# Fitting a nanobody to the helix and strand of an aminoacyl-tRNA hydrolase

A surface built from a helix and a neighbouring β-strand poses a mixed chemical problem. Its nonpolar side chains favour burial, while its amides, carboxylates and backbone groups pay a price if they lose water without finding another partner. The site considered here, on an aminoacyl-tRNA hydrolase from the Terrabacteria group, presented both kinds of chemistry to a nanobody.

Target sequence: MYAYVLVRTDISLAQQIVQVGHACLEAGRWFVWPDTPCNLVVLSVANVSDLQAAIERIQLAEVRIALFYEPDHQLGLTAACTEPISGAFRRLFRRFPLWNTDGASSARGPPHPVFS

Starting nanobody: QVQLVESGGGLVQAGGSLRLSCAASESLSDFFSMGWFRQAPGPEREFVATIFIDTGTTYYRNSVKGRFTISRDNAKNTVYLQMNNMKPEDTAVYYCAALRLLRGVGLPVARYWGQGTQVTVSS

Predicted complex (target, then binder):
């Protein structure tokens, strides 16, 4: 079984990690998970427009998807996570690039210290 | 139950224009998206255009970009599709569709469809 996360890459790398976590928590709230570990695949979308279009397409294919709306900094819709799927449904996600750090660096804001 | 009522379909000459309307039975703020699909002879409805209610962001099928414009009037609970420079391949039954959210959460609950309106483009 596989769950697919879509995250916007036009936000900072730190935010991308947090938003993936939030989307997974939403999916965990709403969907039934297998007793065995579910594989998690993280995919990239360029912006909110591409994320919204992806969600629409996934829902049209009858795959349930949980959305996360980030209230902070007026970011809005940042990530989404599918229900666990298998088989032919997984082909829907071949069109999205795997998330990686190569594309995330351009989303950085002005330099200042960030303490956590 | 959400009801969607389309209007504005008909016959138009190639290169002409037509505007479709879709009135929803409840506030547009209850929806994630509203938009238009079409079905020519054949089994599948194809995506045409959608508007995402929270942002006003719009998406179009590539073949209609620059010719079709989706818009909304929140006061009338209505979404419009302005179709310009129409072509014979635009001939189809056009369906309004809306994806409803569970209020206060980010989970789409159900998709609702109108009855469809015929659009015919003569050459």
């Amino acid at each position: 079984m596989y769950a697919y996360v879509l995250v916007r890459t036009d936000i900072s790398l730190a935010q991308q990690i947090v938003q993936v976590g939030h989307a997974c928590l939403e999916a965990g709230r709403w969907f039934v998970w297998p007793d065995t570990p579910c594989n998690l695949v993280v995919l990239s979308v360029a912006n909110v427009s591409d994320l919204q279009a992806a969600i629409e397409r996934i829902q049209l294919a009858e795959v349930r998807i949980a959305l996360f709306y980030e209230p902070d900094h007026q970011l809005g819709l940042t990530a989404a996570c599918t229900e666990p799927i298998s088989g032919a449904f997984r082909r829907l996600f071949r069109r999205f690039p795997l998330w990686n750090t190569d594309g995330a660096s351009s989303a950085r804001g002005p330099p200042h210290p960030v303490f956590s | 139950q959400v009801q969607l009522v389309e209007s504005g379909g008909g016959l138009v000459q190639a290169g002409g224009s037509l505007r479709l309307s879709c009135a929803a039975s409840e506030s547009l703020s209850d929806f994630f998206s509203m938009g238009w699909f079409r079905q020519a002879p054949g089994p599948e409805r194809e995506f045409v255009a959608t508007i995402f209610i929270d942002t006003g962001t719009t998406y179009y099928r590539n073949s209609v970009k620059g010719r079709f414009t989706i818009s909304r009037d929140n006061a009338k609970n209505t979404v419009y599709l302005q179709m310009n420079n129409m072509k014979p391949e635009d001939t189809a039954v056009y369906y309004c569709a809306a994806l409803r959210l569970l209020r206060g959460v980010g989970l789409p609950v159900a998709r609702y469809w109108g009855q469809g309106t015929q659009v015919t483009v003569s050459s």

Every structure and every effect on binding described here came from computation, not measurement. Residues are numbered sequentially along each chain, without an antibody numbering scheme. Each candidate was made from, and compared with, the best design up to that point, called the parent sequence. All replacements were in the nanobody.

In the starting model, the nanobody's Phe32 lay against the target's Gln52, Ile55, Leu67 and Leu77. CDR2 met the helix carrying target Gln52 and Glu56, while CDR3 reached target Gln59, Leu60 and Trp30.

## CDR2 and the helix face

The first candidate combined F52Y in CDR2 with V105D in CDR3, and the predicted loss was large. The nanobody's Phe52 had rested against target Gln52 and Glu56, whereas Val105 had no lasting contact. Both replacements added polarity, but the candidate could not be placed reliably on the target, so neither could be singled out.

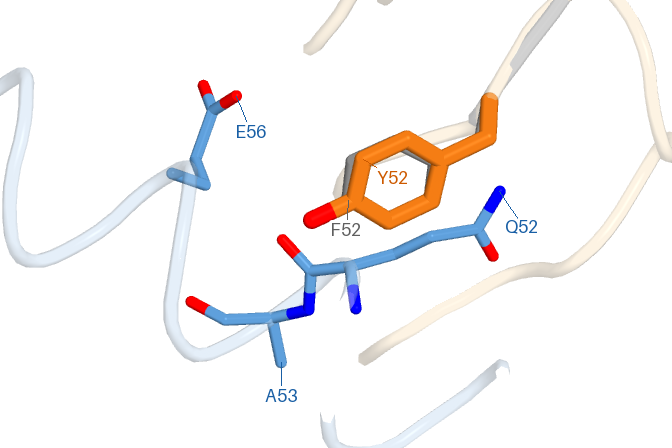
F52Y overlaid on the parent's pose near target Gln52, Ala53 and Glu56, with the old side chain gray, the new one orange and target residues blue. Here and below, any dashes link polar atoms that lie close in one sampled model; the discussion ignores those that don't recur across predictions.

With D54E and V109L, the modelled interface improved. In CDR2, Asp54 had hydrogen-bonded to target Gln52; the longer Glu54 only grazed target Gln52, Tyr69 and Gly76. The nanobody's Tyr59 also lost its contact with target Ala53. In CDR3, however, Leu109 reached the target's strand residue Leu67, where valine had made no regular contact. This added nonpolar contact plausibly outweighed the lost bond, although the replacements were not separated. The candidate became the parent sequence.

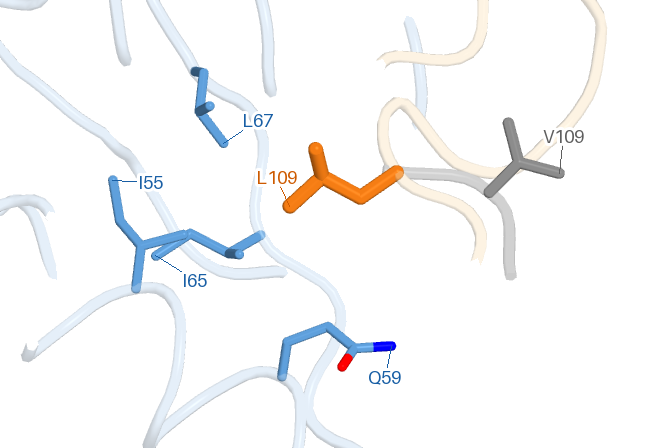
V109L beside target Ile55, Gln59, Ile65 and Leu67.

F52L together with E54T brought a large predicted loss, with no dependable binding geometry. Leucine removed the flat ring that had covered target Gln52, Ala53 and Glu56, and threonine shortened a side chain that was only just within reach of the target. CDR2 may therefore have filled its space less well.

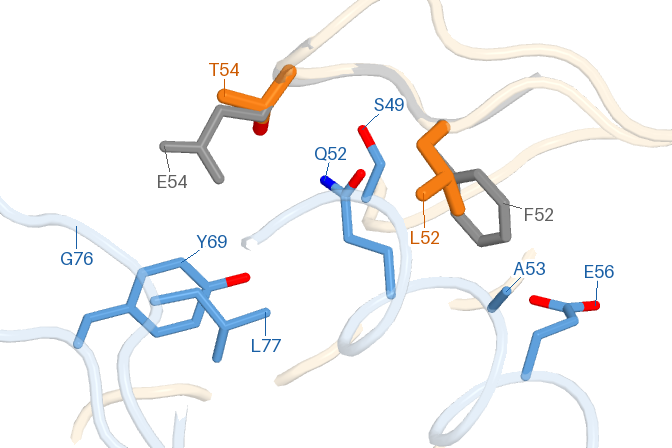
F52L and E54T overlaid on the parent's pose near target Gln52, Ala53, Glu56 and Tyr69.

## CDR1, CDR3 and the polar side chains of the helix

The modelled interface deteriorated sharply with S33Q and V105T. Ser33 in CDR1 had hydrogen-bonded to target Glu56. Glutamine can also donate a bond, but its extra length may not have suited a spacing set by serine. Val105 had no settled partner, and the candidate's uncertain placement left the effect of threonine unknown.

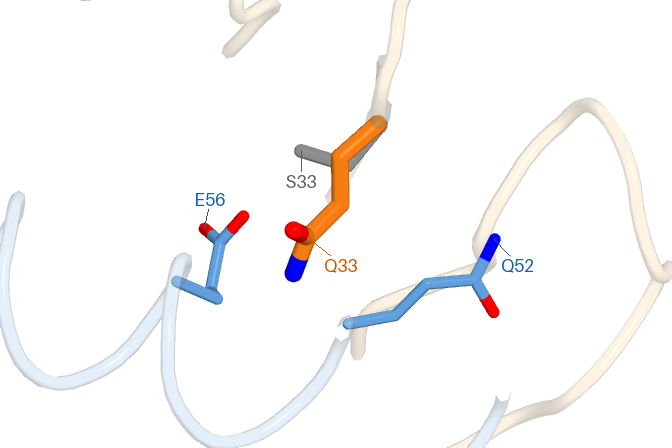
S33Q overlaid on the parent's pose beside target Gln52 and Glu56.

Pairing L99K with L107F in CDR3 also produced a large predicted loss. Leu99 had lain against target Gln59, and Leu107 had no persistent contact in this parent. No convincing complex emerged, perhaps because lysine brought charge to a close-fitting position, or because the loop could not accommodate the ring.

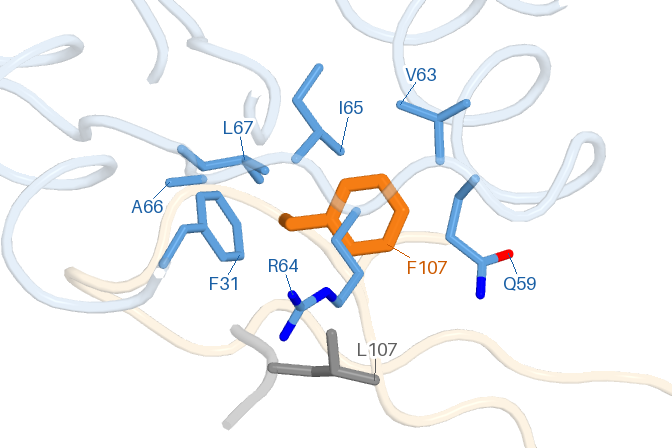
L107F overlaid on the parent's pose near target Phe31, Ile65, Ala66 and Leu67.

F32L and F52K gave a heavy predicted loss and left the nanobody without a defined position. Two aromatic rings disappeared at once: Phe32 from target Gln52, Ile55, Leu67 and Leu77, and Phe52 from the helix face. A smaller leucine and a flexible, charged lysine probably could not supply the same broad surfaces.

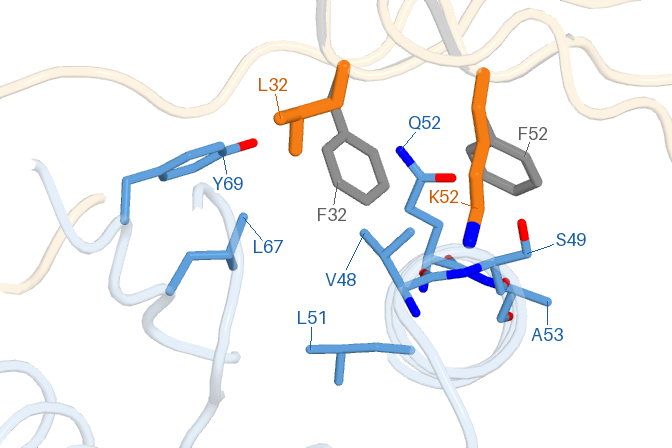
F32L and F52K overlaid on the parent's pose near target Gln52, Ala53, Leu67 and Tyr69.

When L99R was combined with R111H, the modelled interface deteriorated greatly. Arg111 in CDR3 had formed a salt bridge with target Glu56, hydrogen-bonded to Gln59 and touched Leu60. Histidine is shorter and mostly neutral, and an arginine in place of Leu99, against target Gln59, did not compensate. No trustworthy arrangement was found to show which mattered more.

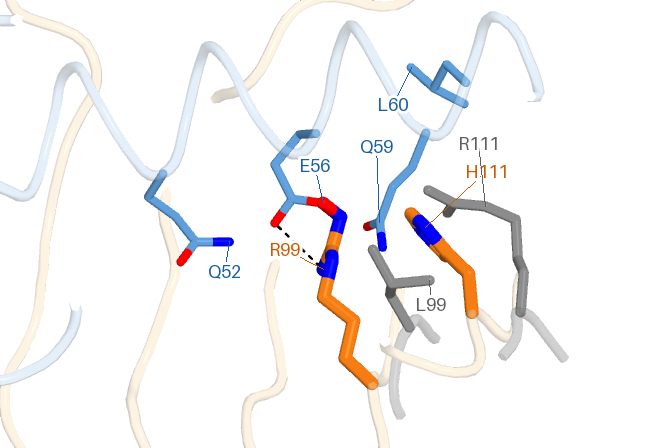
L99R and R111H near target Gln52, Glu56, Gln59 and Leu60.

A large predicted loss followed Y59F and R111I. In this parent, Tyr59 of CDR2 hydrogen-bonded to target Arg57, and phenylalanine lacked the necessary hydroxyl. Isoleucine could not reproduce Arg111's bonds to target Glu56 and Gln59. Removing polar partners from both places may explain why the complex was poorly defined.

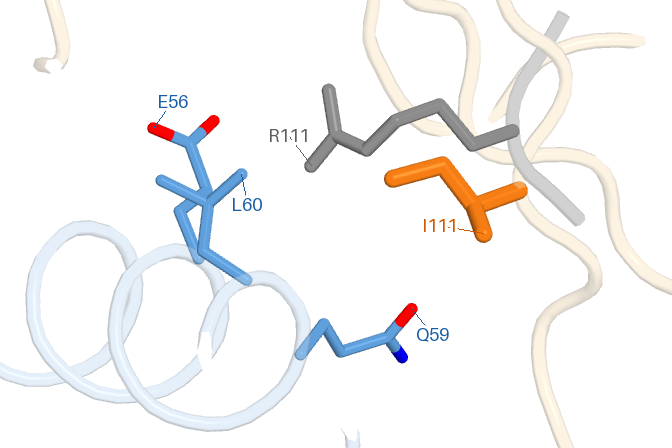
R111I beside target Glu56, Gln59 and Leu60.

## Contacts with the helix and around target Trp30

The candidate carrying F52Y and L107S showed a predicted loss, though not a severe one. Tyr52 kept the contacts with target Gln52 and Glu56 but not that with Ala53, while Ser107 touched target Trp30, where leucine had lacked a regular partner. Tyrosine could thus occupy position 52, possibly with a poorer fit, but these small differences did not clearly explain the result.

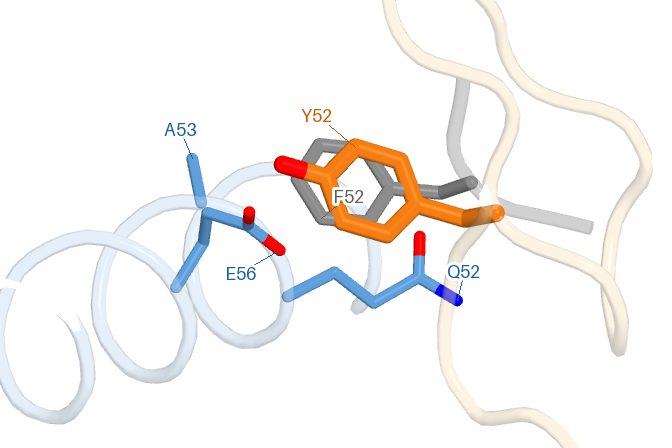
F52Y beside target Gln52, Ala53 and Glu56.

Three replacements, F52I, G104V and P108L, caused a large predicted loss with no reliable placement. Isoleucine removed the CDR2 ring from the helix. In CDR3, Gly104 had no regular target contact and Pro108 had touched target Phe31. Glycine and proline both have unusual backbone preferences, so the loop's shape may also have changed.

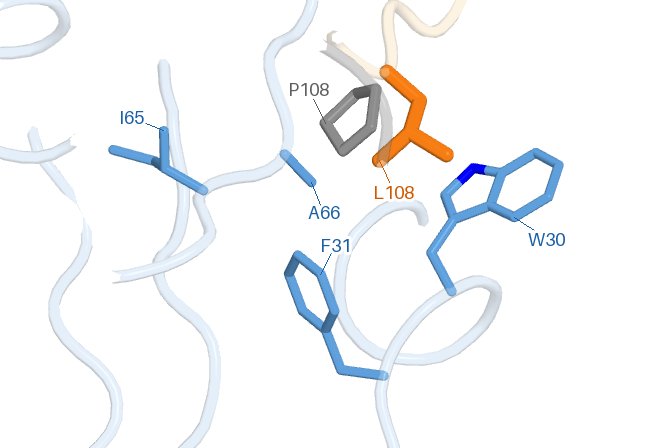
P108L near target Trp30, Phe31, Ile65 and Ala66.

## Nonpolar contacts and their polar neighbours

With L99S and R111H, the modelled interface again deteriorated severely, and the nanobody's position was unresolved. Serine offered little of Leu99's surface to target Gln59, and histidine was unlikely to keep Arg111's salt bridge to target Glu56. Because R111H had also accompanied L99R, neither candidate isolated the role of position 99.

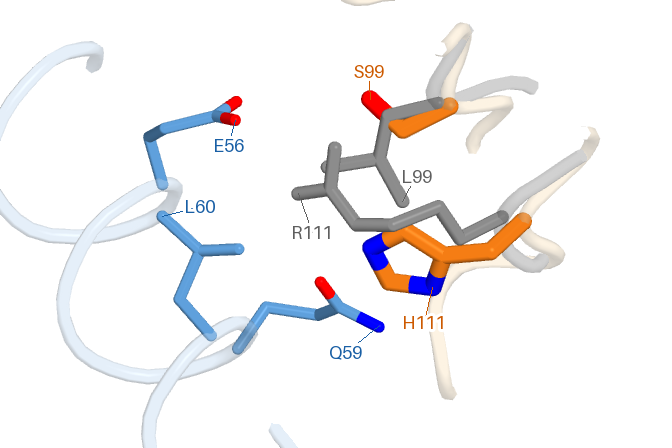
R111H and L99S overlaid on the parent's pose near target Glu56, Gln59 and Leu60.

F32Y with Y59D led to a large predicted loss. The new hydroxyl at position 32 may have been hard to satisfy beside target Ile55, Leu67 and Leu77. Aspartate might in principle have paired with target Arg57, the partner of the nanobody's Tyr59, but it is much shorter. Neither idea could be checked, since no credible complex was obtained.

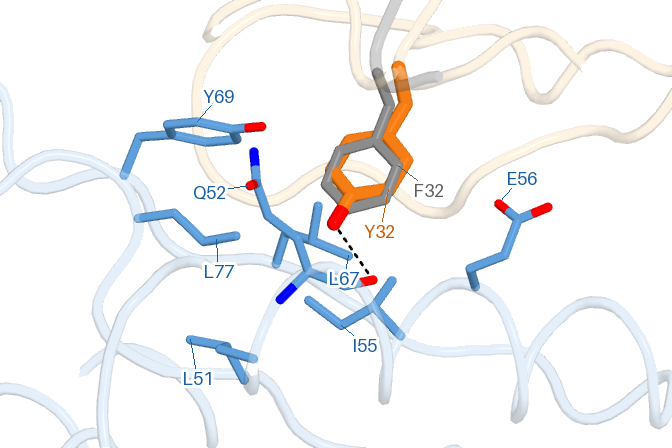
F32Y among target Gln52, Ile55, Leu67 and Leu77.

The combination of T57E and L109S was another large predicted loss, again without a settled geometry. Thr57 in CDR2 had hydrogen-bonded to target Ser49, and glutamate changed both its reach and its charge. Serine at 109 gave up the nonpolar surface that had met target Leu67, a loss consistent with a useful role for leucine there.

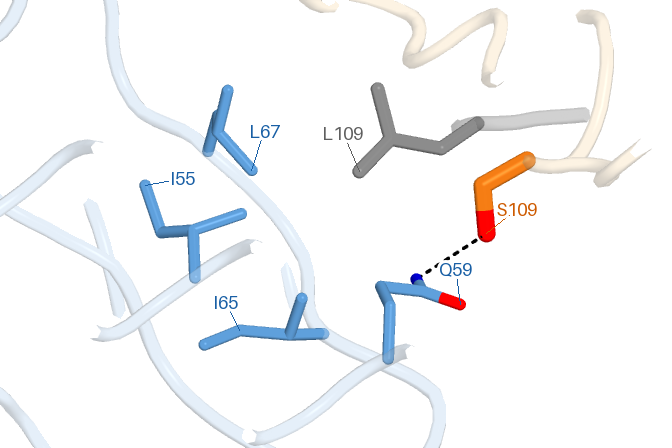
L109S near target Ile55, Gln59, Ile65 and Leu67.

## CDR3 beside the strand

V105G, L107S and P108V together gave a predicted gain. Ser107, unlike the leucine before it, hydrogen-bonded to target Glu26 and Trp30, lay against Glu26 and Leu67, and formed a backbone-to-backbone hydrogen bond with Leu67. Val108 kept proline's contact with target Phe31 and added Trp30, which Gly105 also brushed.

Smaller side chains and the removal of proline may have let the loop settle along the strand. L107S had been part of a predicted loss alongside F52Y, so the credit belonged to the combination. All three replacements entered the parent sequence.

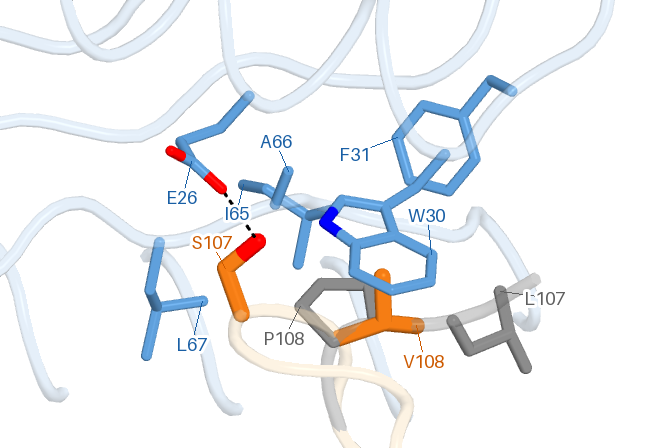
L107S and P108V near target Glu26, Trp30, Phe31 and Leu67, with the previous nanobody overlaid on the new pose.

The modelled interface improved with R103G and G105R, which moved an arginine along CDR3. Arg103 had no stable partner, and Gly103 came lightly against target Trp30. Position 105 exchanged a faint contact with Trp30 for an equally faint one with target Tyr69. Such marginal contacts did not account for the gain, which may have reflected loop conformation. This candidate became the parent.

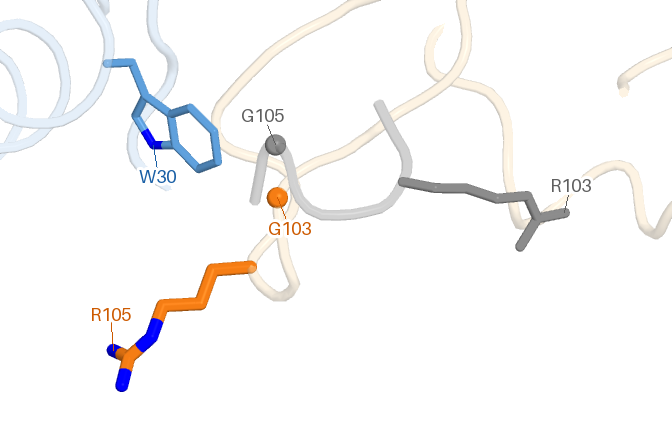
G105R and R103G near target Trp30, with the previous nanobody overlaid on the new pose.

## Side chains facing the helix and strand

Y59N and R111E yielded a predicted gain. Asn59 only skimmed target Ala53, against which tyrosine had rested. Glu111 surrendered arginine's salt bridge to target Glu56 and its hydrogen bond to Gln59, and lay against Leu60 instead.

Other contacts shifted too. The nanobody's Thr50 now touched and hydrogen-bonded to target Glu56, and Arg105 gained a backbone-to-backbone bond with target Tyr69. Meanwhile, Thr55 lost its close fit against target Gln52, and Ser107 lost its interactions with target Glu26. The salt bridge was therefore dispensable in this setting, perhaps because Glu56 had found another partner and the strand pairing had grown. Both replacements were carried forward.

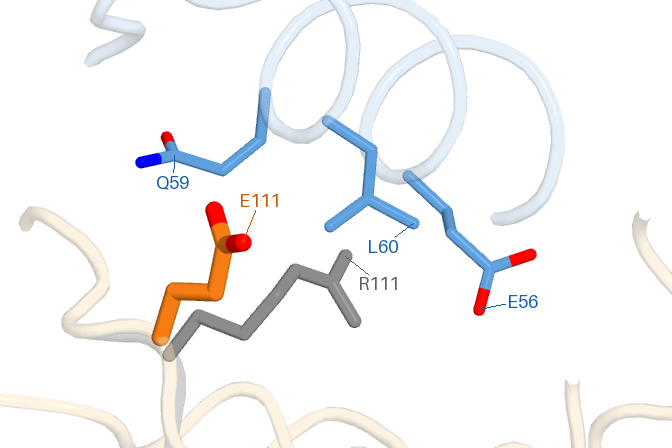
R111E beside target Glu56, Gln59 and Leu60.

E54N, S107F and L109H resulted in a large predicted loss, and no clear binding mode remained. Glu54 had lain against target Tyr69, Ser107 had paired its backbone with target Leu67, and Leu109 had contacted target Gln59 and Leu67. A bulky ring at 107 may have obstructed the pairing, while asparagine shortened the first contact and histidine made the third more polar.

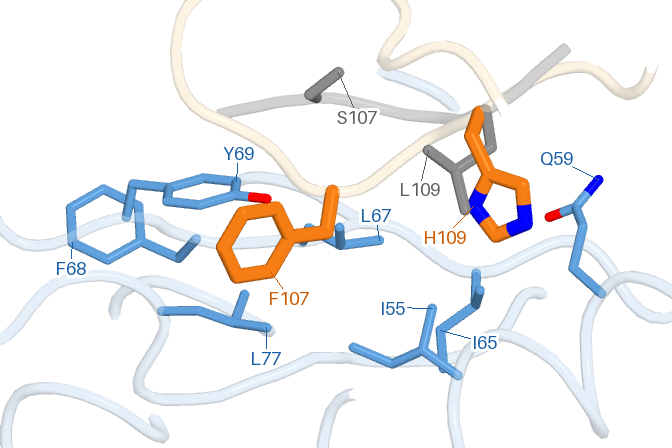
S107F and L109H overlaid on the parent's pose near target Gln59, Ile65, Leu67 and Tyr69.

With L99H and L101F, the modelled interface deteriorated drastically. Leu99 had fitted against target Glu56 and Gln59, and Leu101 against target Tyr69. Rigid rings may have suited these spaces less well than branched aliphatic chains, although the candidate's position was too uncertain to tell.

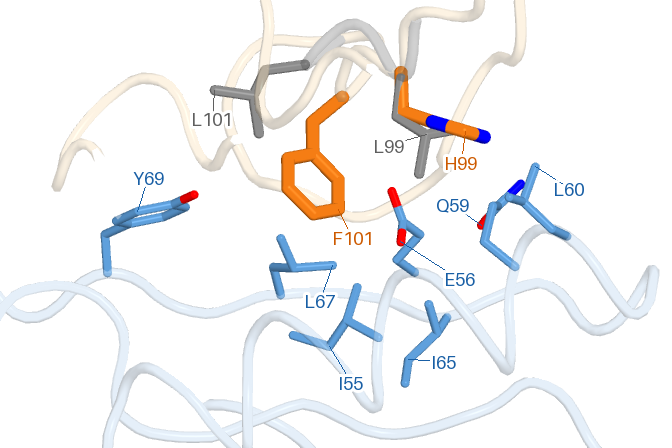
L99H and L101F overlaid on the parent's pose near target Glu56, Gln59, Leu67 and Tyr69.

## The resulting interface

The best design was the candidate that introduced Y59N and R111E. It also carried D54E, R103G, V105R, L107S, P108V and V109L relative to the start, over which it showed a large predicted gain, with a confidently modelled interface.

Final nanobody: QVQLVESGGGLVQAGGSLRLSCAASESLSDFFSMGWFRQAPGPEREFVATIFIETGTTNYRNSVKGRFTISRDNAKNTVYLQMNNMKPEDTAVYYCAALRLLGGRGSVLAEYWGQGTQVTVSS

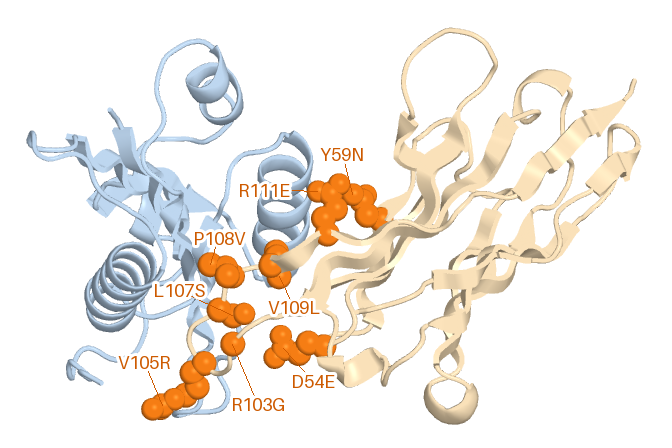
The final complex, with the target pale blue, the nanobody pale orange and side chains that differ from the start as orange spheres.

Along the target's helix, the predictions favoured phenylalanine at nanobody position 32, bridging target Gln52, Ile55 and Leu67, and at position 52, over target Gln52 and Glu56. Small hydroxyl side chains supplied the hydrogen bonds, Thr50 to target Glu56 and Thr55 to target Gln52. Leu99 covered target Glu56 and Gln59, while framework Phe37 and CDR3 Glu111 met target Leu60. A positive charge at 111 was not required.

Along the strand, they favoured a CDR3 able to pair backbone to backbone, through Ser107 with target Leu67 and Arg105 with target Tyr69. Aliphatic side chains surrounded this pairing: Val108 against target Trp30, Phe31 and Ala66, Leu109 against target Gln59 and Leu67, and Leu101, joined by Glu54, against target Tyr69.

The predictions argued against replacing Phe32, Phe52 or Leu99, putting a large ring at 107, or making 109 polar. Since every replacement was tested in company, these cautions are inferences from combinations. Overall, the models favoured aromatic cover and short hydrogen-bond donors on the helix, with a compact, largely aliphatic loop lying close along the strand.